Shaping a minibinder against a bacterial response regulator

The site on this bacterial two-component system response regulator poses a mixed chemical problem. A helix and a neighbouring loop present hydrophobic side chains, with acidic, basic and neutral polar groups close beside them. A binder has to cover the nonpolar surface without stranding those groups away from water. All structures and binding outcomes here are computed predictions, and none comes from an experiment.

The target sequence is: MRRTLLVIDDDRDIRQVAKTSLELVGGFHVILADSGQRGLTLAHEARPDAIILDLMMPDLDGRTTLAHLKQTPEMASIPVIMLTAKEQVNRQELVGQGAAGVLVKPFDPMQLPDQVCEILGWRSSRKDKNRSDAAEE

The starting binder, 63 residues long, is: MTEQERVLADLKRNYGKAFDQLVRIARKNKDPKEFMKALEKVHPPGSFLWYEGLTVFIILREQ

The predicted pose of the binder on its target:
Amino acid sequence: MRRTLLVIDDDRDIRQVAKTSLELVGGFHVILADSGQRGLTLAHEARPDAIILDLMMPDLDGRTTLAHLKQTPEMASIPVIMLTAKEQVNRQELVGQGAAGVLVKPFDPMQLPDQVCEILGWRSSRKDKNRSDAAEE
Amino acid sequence: MTEQERVLADLKRNYGKAFDQLVRIARKNKDPKEFMKALEKVHPPGSFLWYEGLTVFIILREQ
Repeated sequence: MRRTLLVIDDDRDIRQVAKTSLELVGGFHVILADSGQRGLTLAHEARPDAIILDLMMPDLDGRTTLAHLKQTPEMASIPVIMLTAKEQVNRQELVGQGAAGVLVKPFDPMQLPDQVCEILGWRSSRKDKNRSDAAEE
Repeated sequence: MTEQERVLADLKRNYGKAFDQLVRIARKNKDPKEFMKALEKVHPPGSFLWYEGLTVFIILREQ
């Protein structure tokens, strides 16, 4: 069964490259939110298997969004990977607030699916798929 | 029109010749490491066209 990831980031380019990578390289199903508020709504409605959450967002920042997720019983068990710029990384603080791990921007989209799986303790779904993908050329 | 085709069409519309350059780099550099090296020569890591270049590369490789 294909896992669903929710990516919450206000940067259109990052949302697009993350979805492209996680779906086409990683084999995940990806839902996008362009704000913390939208992200909370979608997390509640879709109950994704994991959330990738940007720290710096203008409406509802990533720390506040993380706190809401962890305080809401229906969503508290959903693992959250924080995505942040290296100058803003306080890994201990974010993990202490309930994050499952931290990824630093800029990230390598070719590696992103494996990094997600490593943080979450998931087997790589790419290895277990029918390999399509004869579409390489 | 597939979602991937729509993404490429939007990038072409929004970026014009810069999109054409991304496609040329992606066609010339089929290995991901070589592609990233070539892309970084024209767009620094983390810039919007660096991310869009990686989107283009992945779509073209997976189609």

Most of the interface comes from the binder's fourth helix, which lies against the target helix from Asp13 to Leu24 and the target loop from Pro106 to Met110. On the binder's first helix, Glu3 forms a salt bridge with target Lys19, Gln4 meets target Leu24, and Val7 rests on target Gln16. This design is the current lead at the outset.

The first candidate, Tyr51Gln, is expected to be a much weaker binder. Tyr51, on the fourth helix, spans target Asp13, Ile14, Val17 and Phe107, tying helix to loop. With glutamine there is no reliable model of the complex, probably because a small polar amide cannot cover what the ring covers.

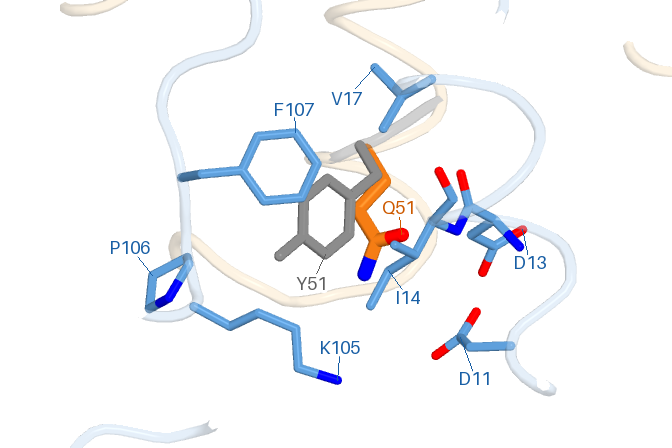
Tyr51Gln is laid onto the earlier pose near target Ile14, Val17 and Phe107, with the old side chain gray, the new one orange and target residues blue. These views use one predicted model apiece and draw its polar contacts as dashes; a bond that most other predictions lack is treated as absent in the text.

Ile59Glu also gives a candidate expected to be a far weaker binder. Ile59 sits two turns along the same helix, against target Thr20, and the variant has no convincing placement. The likely cost is putting a carboxylate where a hydrocarbon side chain is partly shielded from water.

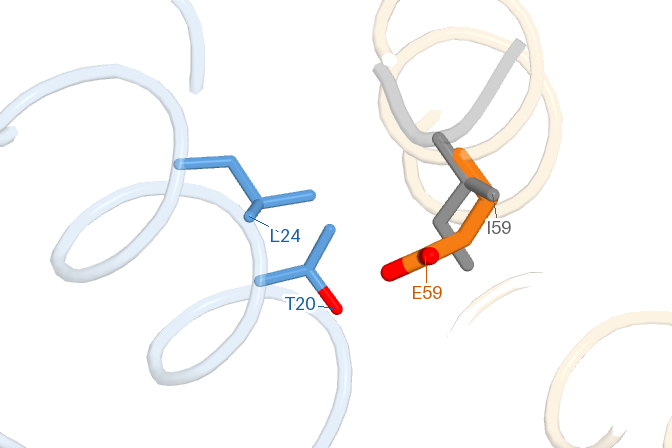
Ile59Glu is overlaid on the earlier pose beside target Thr20 and Leu24.

With Glu62Asn, near the binder's C terminus, the design is expected to be a stronger binder. Both side chains touch target Leu24, so the contacts alone do not explain the gain, though a shorter, neutral group may be easier to hold beside a leucine. This candidate becomes the current lead.

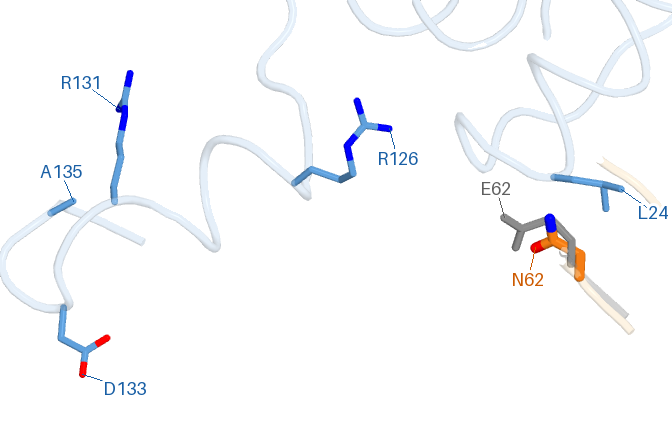
Glu62Asn is shown with target Leu24, Arg126, Arg131 and Asp133.

Adding Gly46Ile is expected to make a much weaker binder. Gly46 lies in the loop before the fourth helix and only grazes target Pro106, yet with isoleucine the binding mode becomes uncertain. The loop may need backbone angles that favor glycine, or it may lack room for a branched side chain.

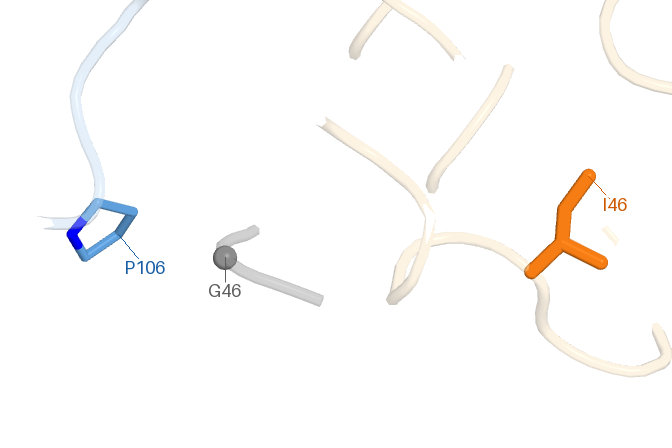
Gly46Ile is placed on the earlier pose next to target Pro106.

The Leu54Glu candidate is expected to be a far weaker binder than the current lead. Leu54, midway along the fourth helix, leans on target Pro109, and glutamate leaves no dependable complex. A proline ring offers neither a positive charge nor a hydrogen bond donor, so the acid would presumably go uncompensated.

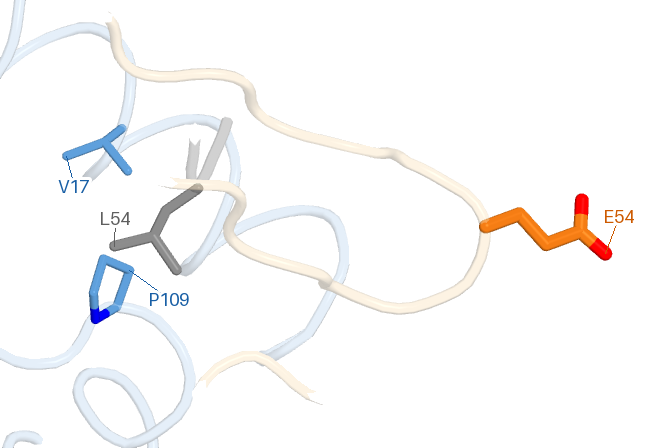
Leu54Glu is superimposed on the earlier pose with target Val17 and Pro109.

A much weaker binder is also expected from Tyr51Met. In the current lead the tyrosine lies against target Ile14, Val17 and Phe107, while the methionine variant cannot be placed with confidence. Hydrophobicity alone seems insufficient, perhaps because a flexible chain lacks the ring's broad, rigid face.

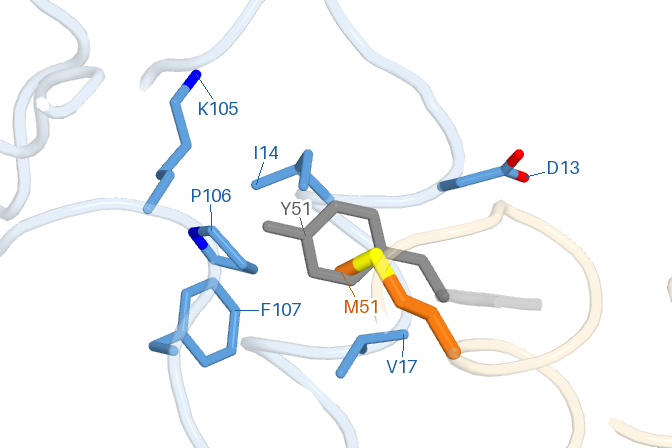
Tyr51Met appears among target Ile14, Val17, Pro106 and Phe107.

Thr55Ile, in the middle of the fourth helix, is expected to be a far weaker binder. Thr55 meets target Thr20, and after the replacement no trustworthy arrangement emerges. Isoleucine keeps the branching but trades the hydroxyl for a larger nonpolar group, so either crowding or lost polarity could be responsible.

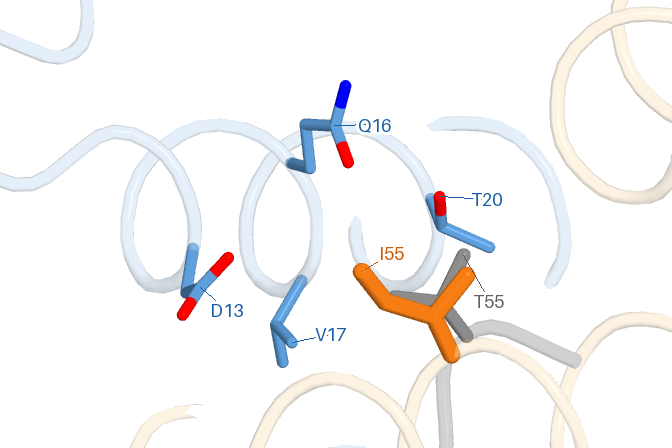
Thr55Ile is drawn with target Asp13, Gln16, Val17 and Thr20.

On the first helix, Asn14Arg is expected to give a stronger binder. Asn14 scarcely reaches target Arg12, whereas arginine lies along it and forms a salt bridge with target Asp13. Elsewhere, binder Asp10 gains a salt bridge to target Arg12, and binder Tyr15 a hydrogen bond to target Asp13. This network apparently outweighs having binder Arg13 and Arg14 near the positive charge of target Arg12. Arg14 joins Asn62 in the current lead.

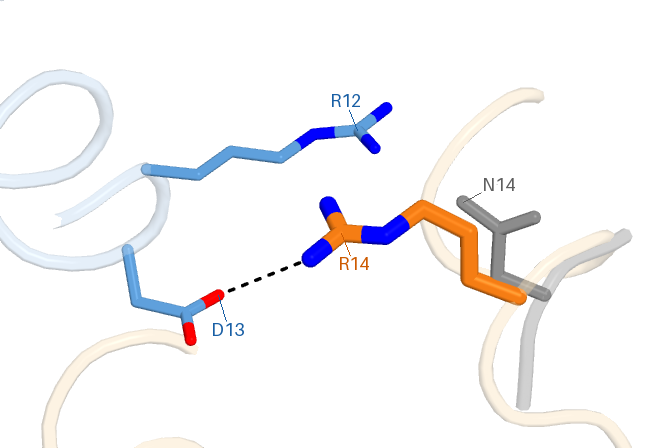
Asn14Arg is shown beside target Arg12 and Asp13.

The candidate carrying Val7Tyr is expected to be a much weaker binder. Tyrosine still touches target Gln16, as valine does, but binder Gln4 loses target Leu24, and binder Arg13 and Arg14 sit less closely against target Arg12. Losses on both sides of the replacement suggest that the larger ring displaces the first helix.

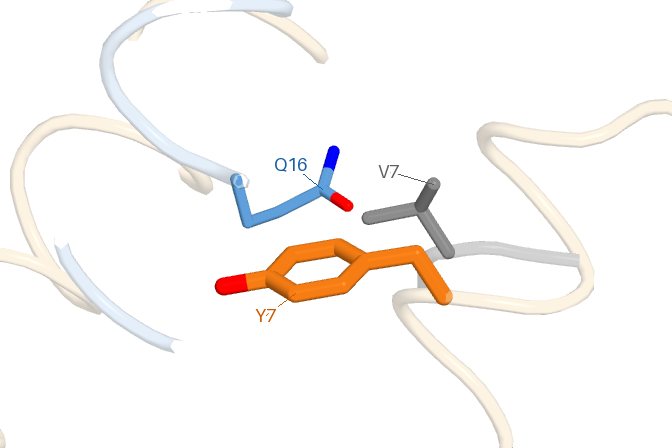
Val7Tyr is seen next to target Gln16.

Ile58Leu exchanges one isomer for another and is expected to produce a far weaker binder. From the fourth helix, Ile58 fits among target Thr20, Ser21, Leu24, Val25 and Met110. Leucine gives up Leu24 and Val25, and the distant polar links from binder Asp10 and Tyr15 also disappear. The position of the branch seems to govern how the whole binder seats.

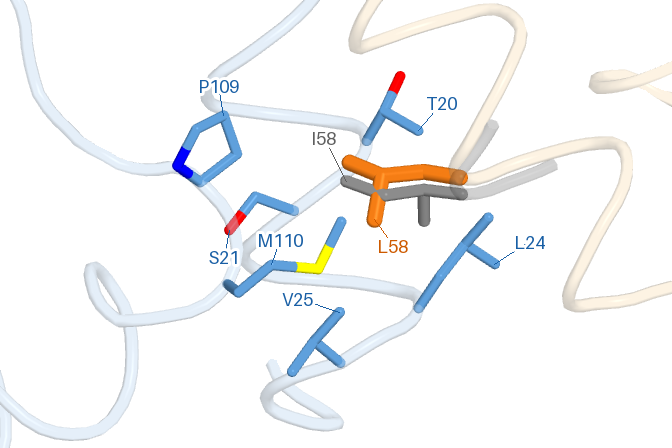
Ile58Leu is surrounded by target Thr20, Ser21, Leu24, Val25 and Met110.

For Tyr51Asn, the expectation is a much weaker binder. The ring now touches target Ile14, Val17, Pro106 and Phe107, and asparagine yields no credible complex. Taken with glutamine and methionine, this points to a need for aromatic size and shape, although no candidate isolates the role of the hydroxyl.

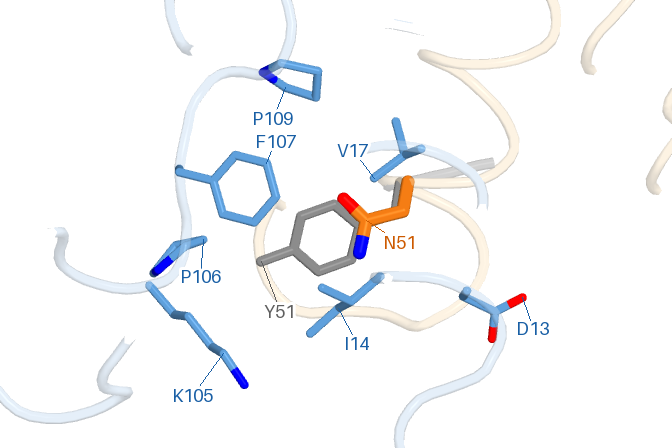
Tyr51Asn is laid onto the earlier pose among target Ile14, Val17, Pro106 and Phe107.

At the next position, Glu52Leu is expected to be a far weaker binder. Glu52 touches target Asp13 and Gln16, despite sharing the aspartate's charge. Leucine removes that repulsion but finds no lasting contact, and the salt bridges from binder Asp10 and Arg14 are lost. The glutamate may help balance and position the nearby arginines.

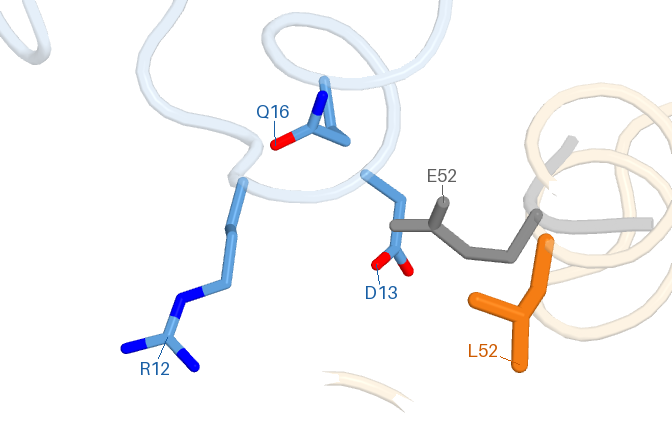
Glu52Leu is shown with target Arg12, Asp13 and Gln16.

The replacement Arg14Tyr is expected to leave a much weaker binder. Arg14 rests on target Arg12 and pairs with target Asp13, while with tyrosine the binder's position is unresolved. The neutral ring cannot make that salt bridge, but since neutral asparagine is tolerated here, its rigid bulk probably contributes too.

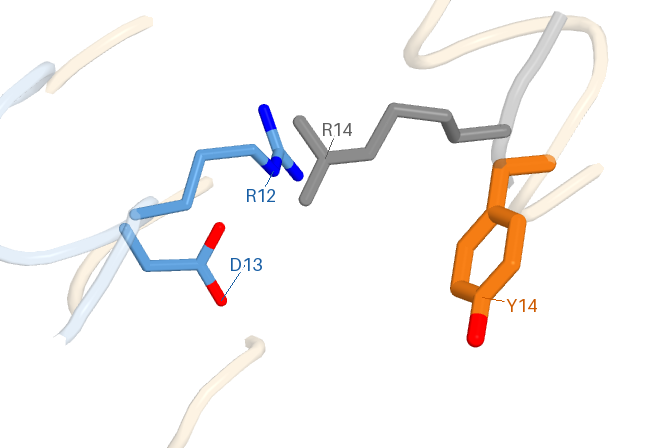
Arg14Tyr appears alongside target Arg12 and Asp13.

With Asp10Trp, a turn earlier on the first helix, a far weaker binder is expected. Asp10 pairs with target Arg12 in the current lead, and the tryptophan variant has no well-defined bound position. The replacement plausibly removes a useful countercharge while pushing a large ring into a polar cluster.

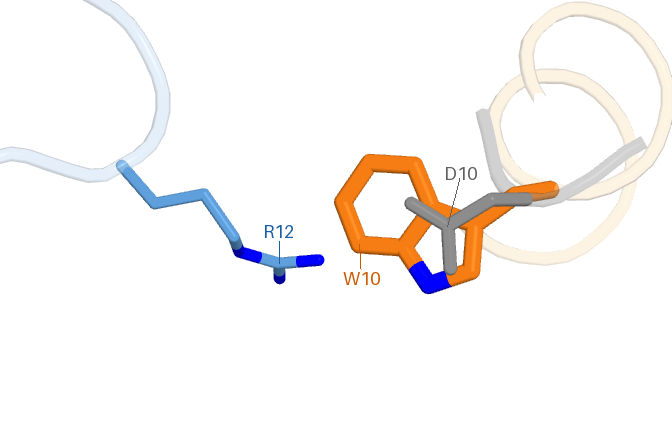
Asp10Trp is drawn beside target Arg12.

Leu54Trp is expected to be a stronger binder. Where leucine touches only target Pro109, tryptophan keeps that contact and extends to target Met110. Broader coverage of this nonpolar loop is the likely reason, and it fits the opposite result with glutamate. Trp54 is carried into the current lead.

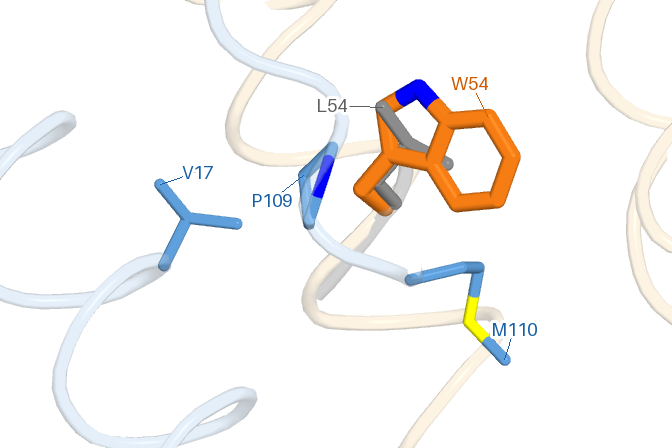
Leu54Trp is shown with target Val17, Pro109 and Met110.

The Phe57Leu candidate is expected to be about as strong a binder as the current lead. Phe57, on the fourth helix, touches target Met110, while leucine makes no persistent contact. That loss may matter little because binder Pro32, Trp54 and Ile58 also lie against the methionine in the current lead, which keeps Phe57.

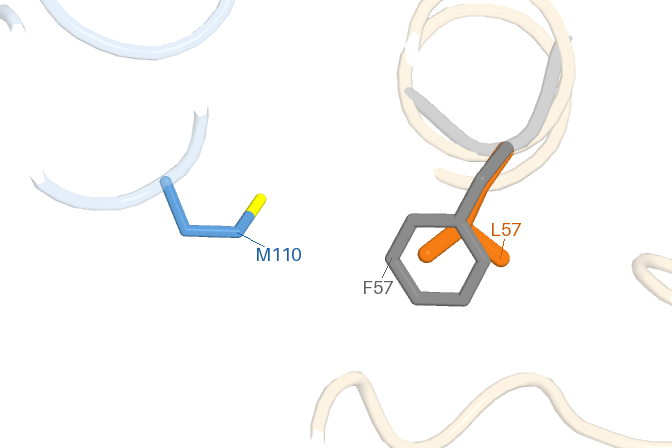
Phe57Leu is seen beside target Met110.

The best design overall is Asn14Arg+Leu54Trp+Glu62Asn. It is expected to be a much stronger binder than the start, and its interface is modelled with confidence.

Its sequence is: MTEQERVLADLKRRYGKAFDQLVRIARKNKDPKEFMKALEKVHPPGSFLWYEGWTVFIILRNQ

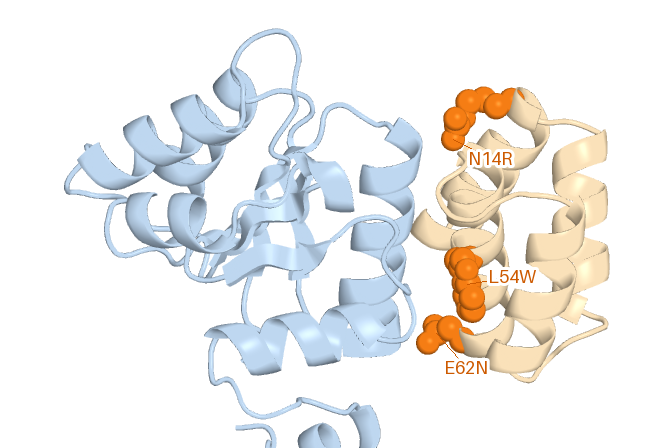
The whole complex shows the target in pale blue and the binder in pale orange, with side chains that differ from the start as orange spheres.

Against this target, the predictions favor a closely fitted helix over the nonpolar surface. Binder Tyr51 supplies an aromatic ring between the target's helix and loop, Trp54 a broad face over target Pro109 and Met110, and Ile58 the branching that reaches target Leu24 and Val25. Around target Thr20 they favor the binder's small Thr55 and hydrophobic Ile59, with neutral Asn62 beside target Leu24. Binder position 57 accepts either phenylalanine or leucine.

At the charged edge formed by target Arg12 and Asp13, they favor a polar network of binder Arg14, Tyr15 and Glu52. Binder Asp10 is preferred to tryptophan, although its salt bridge is not evident in the best design. The changes to avoid on the binder are acids at 54 and 59, added bulk at 7, 46 and 55, leucine at 52 or 58, large rings at 10 and 14, and loss of the ring at 51.